A nanobody against a MafI family immunity protein

A lone phenylalanine is the only aromatic residue in this binding site on a MafI family immunity protein from Actinomycetes. It lies on a largely helical surface, among aliphatic side chains and many aspartates and glutamates. The binder is a nanobody of 119 residues. All structures and binding changes described here are computational predictions, and none has been observed in an experiment.

The target sequence is: MTDADPLVRPLAEIVVELAWMLESSIDEDGEPRGAIKTLDWVAGVFDCLTADQRLRLIEVIAGIAAEAELGPRREFLEAFASDFGLAEEDDE

The starting nanobody sequence is: EVQLVESGGGLVQPGGSLRLSCAASGFYFEYSYMSWVRQAPGKGLEWIGRINYWGRTRYNPSLKSLVTISRDNSKNTLYLQMNSLRAEDTATYYCARGGSSEVEYLSIWGQGTTVTVSS

Folding the sequences together gives this model.
């Protein structure tokens, strides 16, 4: 009923894919400062979300992660909410 | 030259604690995910955990109660604090650049430091 905004899932997919591409570039021994600064900015935008918005985005991202093939990208997606400050660190 | 050097290994009694260090040079340590991995004698590599550039950690669930990973970016140093050690924790401990729990995706590796837990 209240998931009537069809843009949330595609926009979340774009955000996490761009974040993944930036994250992947850090390990390539390039100049990582630009990538980290951008990822830092993304985490900062999440600080502006309400608790309800964070919960919704966490659920959407968990769904995206569940569809991903096993491997480093899926591992990144599963950790995304906690690493980027959407969720409190769990006790993993 | 890109390099990782582990230190702090040695003999410790069961129930004891030990802190390992990993000195990094030749790359942007402060922007890298870093992992600890261990290899018990005659066994395969076992990922322990990783820490991202913001200090957020993720651990192998089977080892989570034993270990704490931390970093000091001003010293380019990664740490592994181990507590309540058991004989099965005897292993060579490696640091590596990268955050994947699939160790084949980790890049630069140190040469390792040996921890022996013996009564």

Residues are numbered sequentially along each chain, without an antibody numbering scheme. Each variant is made from and compared with the reference, meaning the best design so far, which at first is the starting nanobody.

Swapping in p.Arg56Leu, in CDR2, is predicted to leave the nanobody a weaker binder. In the reference, Arg56 forms a salt bridge with target Glu89, donates a hydrogen bond to the backbone of target Ser82 and lies against target Asp83. The variant cannot be placed on the target with confidence, so its contacts are unknown. Leucine has neither charge nor a side-chain donor, which probably makes it a poor match for this acidic patch.

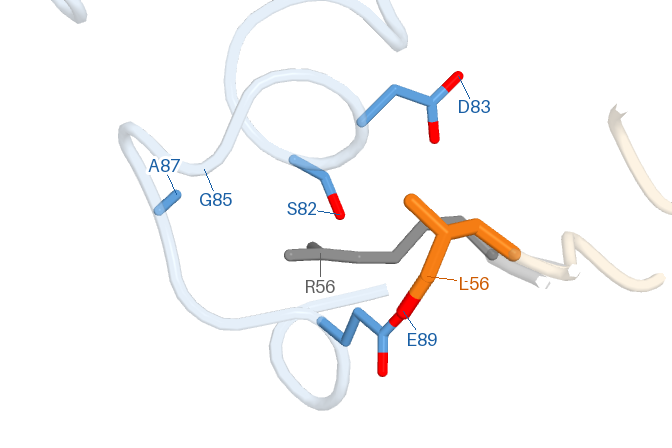
The p.Arg56Leu replacement near target Ser82, Asp83 and Glu89, with the old side chain in gray, the new one in orange and target residues in blue. The close-ups each come from a single predicted structure, whose polar contacts are dashed; the discussion ignores those that don't recur across predictions.

The predicted effect of p.Tyr105Ala on binding, judged against the reference, is a reduction. Binder Tyr105, in CDR3, rests on target Pro72, and aromatic rings often pair well with proline. No reliable arrangement emerges for the variant, but a methyl group is presumably too small to cover the same surface.

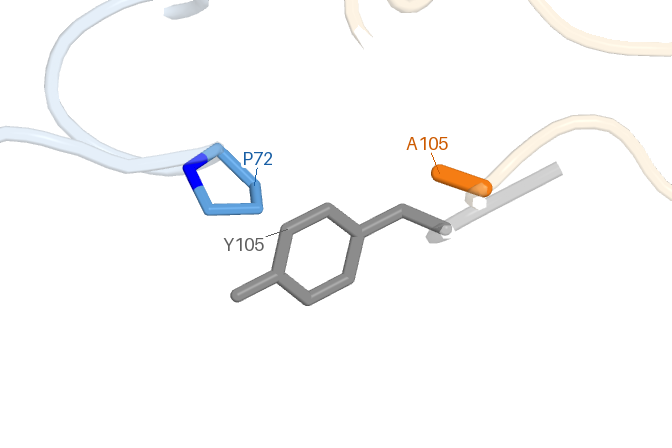
The p.Tyr105Ala replacement beside target Pro72.

The p.Asn52His variant is expected to bind less tightly than the reference. Binder Asn52, in CDR2, only grazes target Asp83, and the histidine complex is too uncertain to interpret. Direct contacts do not explain this loss.

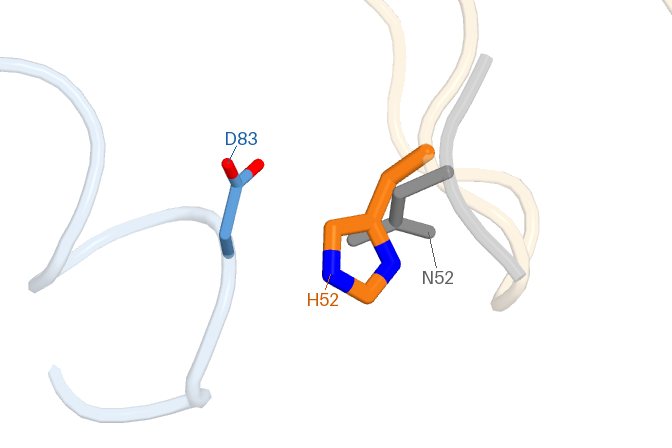
The p.Asn52His replacement beside target Asp83.

Here is what p.Tyr33Arg and p.Ser101His do together: they keep predicted affinity about the same. In CDR1, Tyr33 touches and hydrogen bonds to target Glu23, whereas Arg33 forms salt bridges with target Glu23 and Asp27. In CDR3, His101 preserves the backbone and side-chain hydrogen bonds that serine makes to target Glu75, and also leans against that residue. The new interactions look attractive but bring no net gain, perhaps because charged groups must give up water to pair. Neither replacement is carried forward.

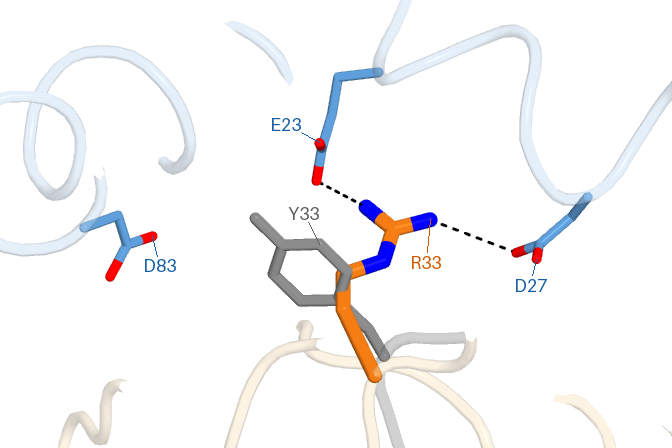
The p.Tyr33Arg replacement with target Glu23, Asp27 and Asp83.

Introducing p.Gly99Ser and p.Ser100Gly into CDR3 gives a weaker binder in the prediction. In the reference, Gly99 hardly reaches target Glu75, while Ser100 hydrogen bonds to it. The variant has no dependable modelled position. Removing the hydroxyl at 100 could matter, as could moving the flexible glycine along the loop, and the paired change cannot separate these possibilities.

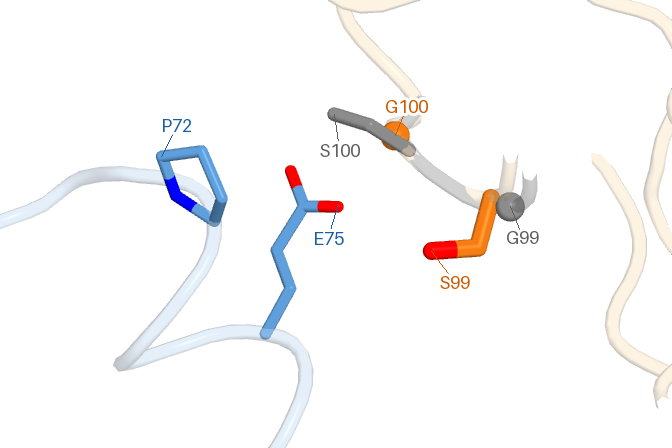
The p.Gly99Ser and p.Ser100Gly replacements with target Pro72 and Glu75.

The computed effect of p.Asn52Ala on binding is a large reduction. Again, the faint contact between binder Asn52 and target Asp83 offers little explanation, and the variant's placement is unresolved. Since both a larger and a smaller side chain do worse, a reasonable inference is that asparagine helps CDR2 hold its shape.

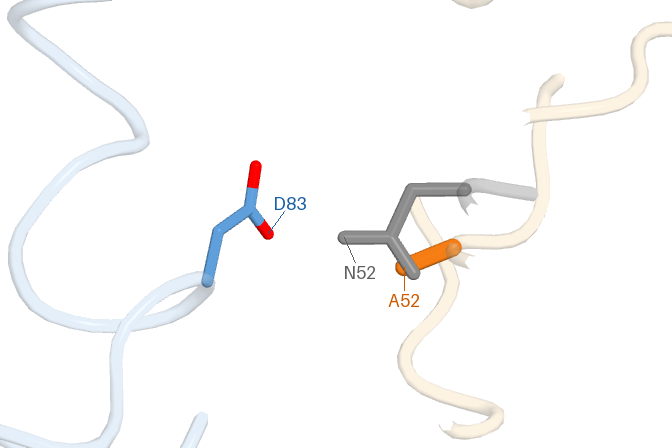
The p.Asn52Ala replacement beside target Asp83.

The p.Tyr53Leu variant is predicted to hold the target less tightly than the reference. Tyr53, in CDR2, lies against target Glu23 and Ile36 and hydrogen bonds to the glutamate, so it serves a polar and a nonpolar neighbour at once. Leucine could supply only the nonpolar part. That is a plausible cause, although there is no trustworthy structure of the variant to check.

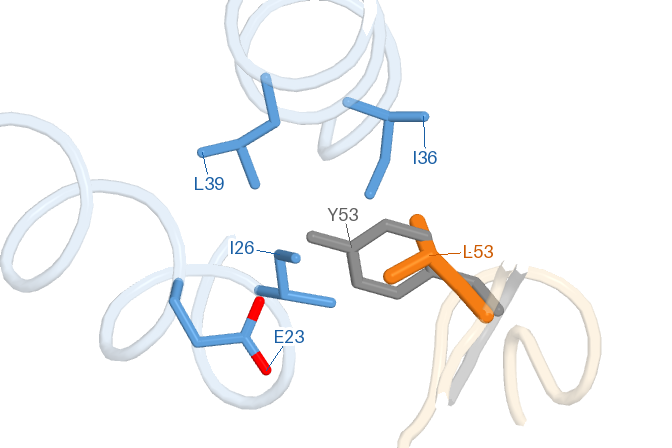
The p.Tyr53Leu replacement among target Glu23, Ile26, Ile36 and Leu39.

What p.Trp54His does to this binder is lower its predicted affinity. Trp54, also in CDR2, spreads across target Leu39, Asp40, Ala43, Asp83 and Phe84, the site's lone phenylalanine, and donates a hydrogen bond to Asp40. How the variant would sit is uncertain. Histidine can also donate a hydrogen bond, but its smaller, more polar ring probably covers this partly hydrophobic surface poorly.

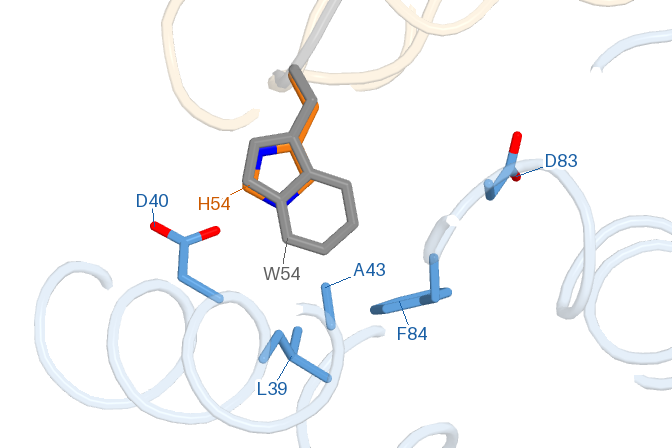
The p.Trp54His replacement among target Leu39, Asp40, Ala43, Asp83 and Phe84.

Swapping in p.Tyr31Val and p.Tyr33Phe, both in CDR1, is expected to weaken binding. Binder Tyr31 contacts target Pro32, Arg33 and Ile36, and the shorter valine no longer reaches the arginine. Binder Phe33 stays against target Glu23 but lacks the hydroxyl that bonded to it. A new backbone hydrogen bond from binder Thr57 to target Glu89 does not make up the difference. Either replacement could be responsible, and the starting nanobody remains the reference.

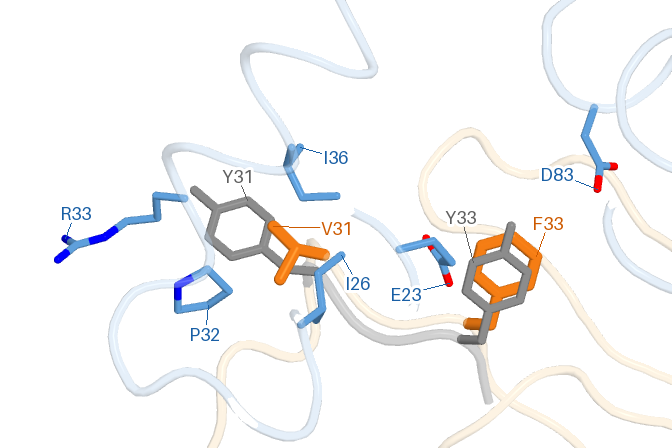
The p.Tyr31Val and p.Tyr33Phe replacements with target Glu23, Pro32, Arg33 and Ile36.

The joint effect of p.Arg97Tyr and p.Glu102Ser on predicted binding is an improvement. Both lie in CDR3. Arg97 has only a glancing contact with target Asp27, whereas Tyr97 rests against it and forms a hydrogen bond. Position 102 merely brushes target Glu75 before and after, but serine removes a negative charge near an acidic surface, which may ease repulsion. Elsewhere, framework Lys64 loses its hydrogen bond to the backbone of target Glu92. Neither replacement can be credited alone, and both are carried into the new reference.

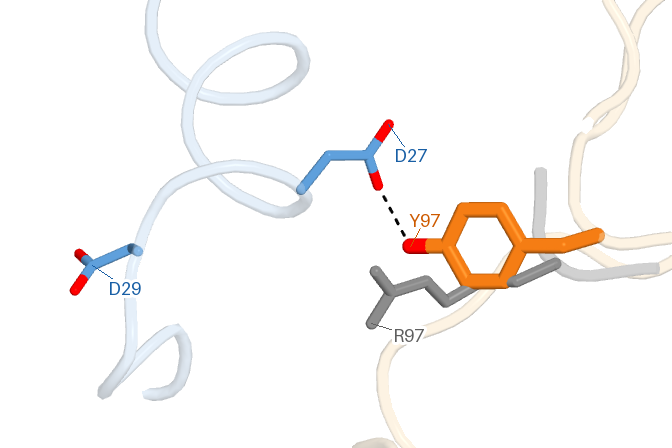
The p.Arg97Tyr replacement near target Asp27 and Asp29.

The p.Tyr28Asp variant is computed to bind less tightly than this new reference. Here Tyr28, in CDR1, covers target Pro32 and hydrogen bonds to the backbone of target Gly30. Aspartate loses the bond and scarcely meets the proline. It also brings a negative charge near target Glu31, which may add to the cost.

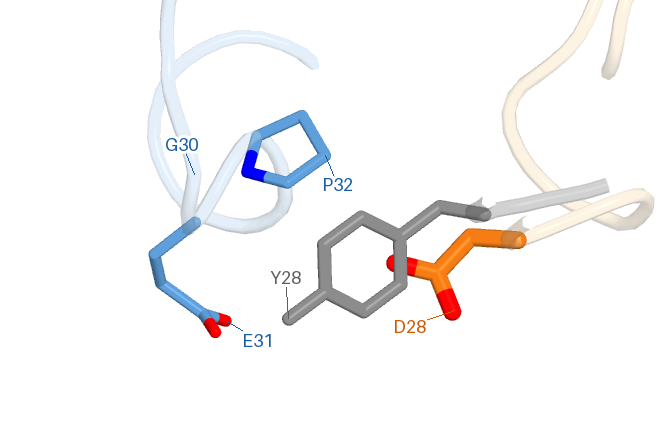
The p.Tyr28Asp replacement with target Gly30, Glu31 and Pro32.

Here is what p.Tyr53Phe does: it lowers modelled affinity. In the current reference, binder Tyr53 hydrogen bonds to target Glu23 and fits against Glu23, Ile26 and Ile36. Phenylalanine keeps only the Ile36 contact, and the design suffers even though binder Trp54 gains a hydrogen bond to target Asp40. Together with the leucine result, this suggests that hydrophobic bulk is not enough and that the hydroxyl helps anchor the ring.

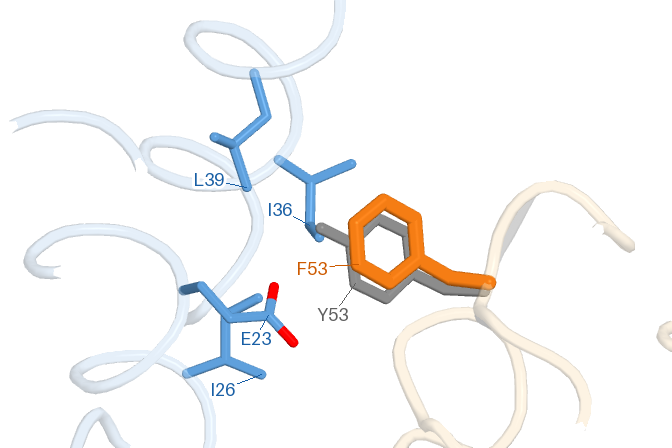
The p.Tyr53Phe replacement among target Glu23, Ile26, Ile36 and Leu39.

Introducing p.Tyr28Asn and p.Ser101Tyr is predicted to leave a far weaker binder. The first removes the ring that covers target Pro32, and the second puts a bulky ring where serine hydrogen bonds to target Glu75. No convincing complex is obtained, so the blame cannot be divided. A cost at binder position 28 would agree with the aspartate result. Crowding at 101 is less certain, because histidine is accommodated there in an earlier pair.

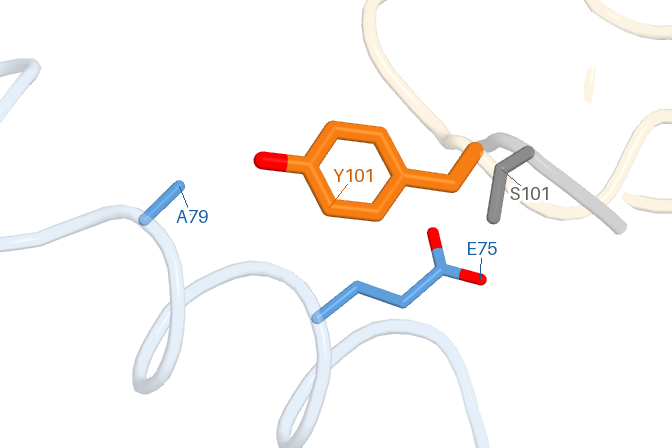
The p.Ser101Tyr replacement near target Glu75 and Ala79.

The predicted effect of p.Tyr33Ile, judged against the reference, is an improvement. Binder Ile33 still lies against target Glu23 but gives up tyrosine's hydrogen bond, so the contacts alone do not account for the gain. A compact, branched side chain may simply fit this spot better. The result also cautions against blaming that lost bond for the decline of the earlier pair containing Phe33. This variant becomes the reference.

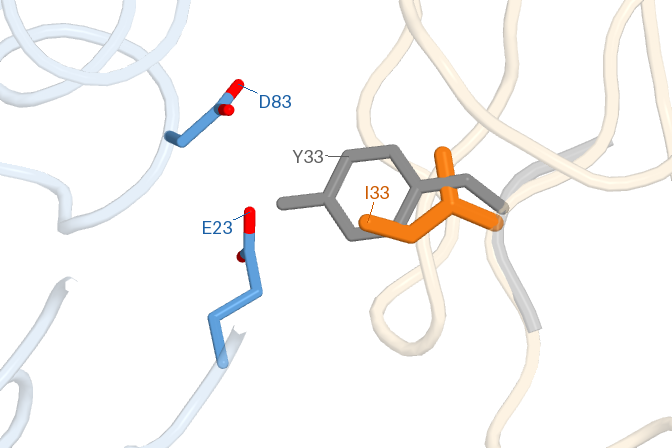
The p.Tyr33Ile replacement with target Glu23 and Asp83.

The p.Tyr97Arg variant, which restores the original residue, is expected to bind more tightly than the reference. Tyrosine's hydrogen bond to target Asp27 gives way to a salt bridge, and the arginine now sits against a residue it hardly reaches in the starting design. Binder Tyr28 also gains a hydrogen bond to target Glu31, while binder Lys64 loses a salt bridge to target Asp90. The reversal suggests that p.Glu102Ser is the useful half of the earlier pair, although that replacement is never tested alone and Ile33 has since changed the setting. Arg97 is kept in the new reference.

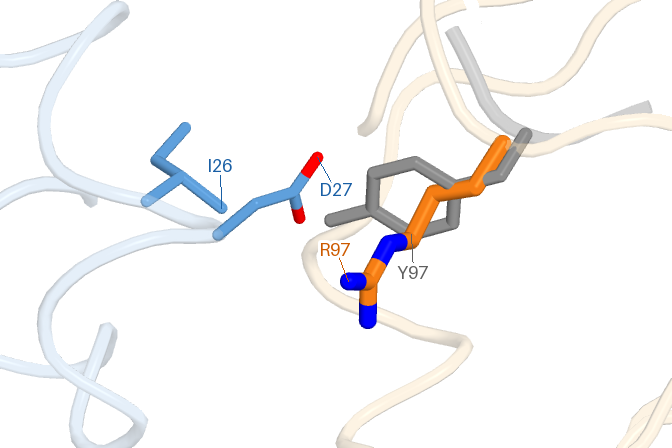
The p.Tyr97Arg replacement beside target Ile26 and Asp27.

What p.Trp54Leu does is reduce predicted affinity. Leucine touches target Asp40 and Phe84, but loses tryptophan's contacts with target Leu39, Ala43 and Asp83, along with the hydrogen bond to Asp40. Binder Tyr53 picks up a contact with target Phe84 without rescuing the design. As histidine also falls short, this position appears to need the breadth of the indole ring, perhaps together with its hydrogen bond donor. The replacement is not kept.

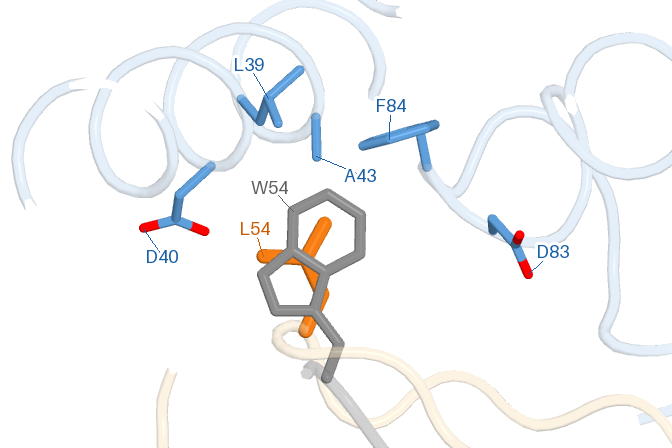
The p.Trp54Leu replacement among target Leu39, Asp40, Ala43, Asp83 and Phe84.

The best design overall differs from the start only by p.Tyr33Ile and p.Glu102Ser. Its predicted binding is far better than that of the starting nanobody, and its interface is modelled with confidence.

Its sequence is: EVQLVESGGGLVQPGGSLRLSCAASGFYFEYSIMSWVRQAPGKGLEWIGRINYWGRTRYNPSLKSLVTISRDNSKNTLYLQMNSLRAEDTATYYCARGGSSSVEYLSIWGQGTTVTVSS

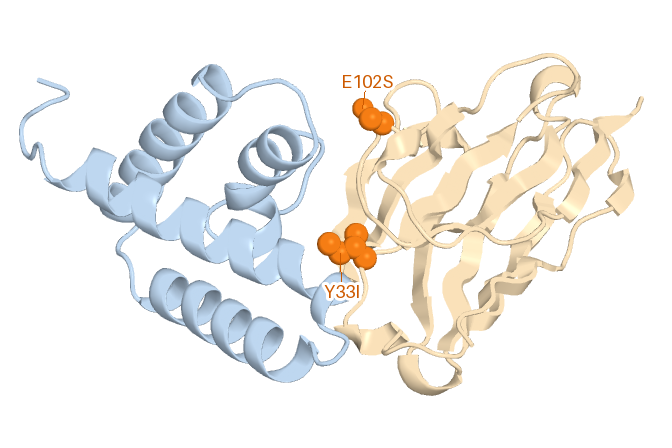
The whole final complex, with the target in pale blue, the binder in pale orange and the side chains from p.Tyr33Ile and p.Glu102Ser as orange spheres.

For this target, the predictions favor aromatic side chains over the nonpolar patches. Binder Trp54 spans the surface around target Leu39 and Phe84, and binder Tyr53 covers target Ile36 while bonding to Glu23. Binder Tyr28 and Tyr31 meet target Pro32, and binder Tyr105 meets target Pro72.

Around these rings, the predictions favor positive charges and hydrogen bond donors facing the target's acids: binder Arg56 by target Ser82 and Asp83, binder Arg97 at target Asp27, and binder Ser100 and Ser101 at target Glu75. Binder Arg50 and Lys64 form salt bridges with target Asp83 and Asp91 respectively, though neither is tested by replacement. The preferred binder also has isoleucine at 33, an uncharged serine at 102 and asparagine at 52, despite how little that asparagine touches. The changes to avoid are shrinking the interface aromatics, removing the hydroxyl of Tyr53 or the charge of Arg56, disturbing Asn52 and, probably, placing acidic side chains against this already acidic surface.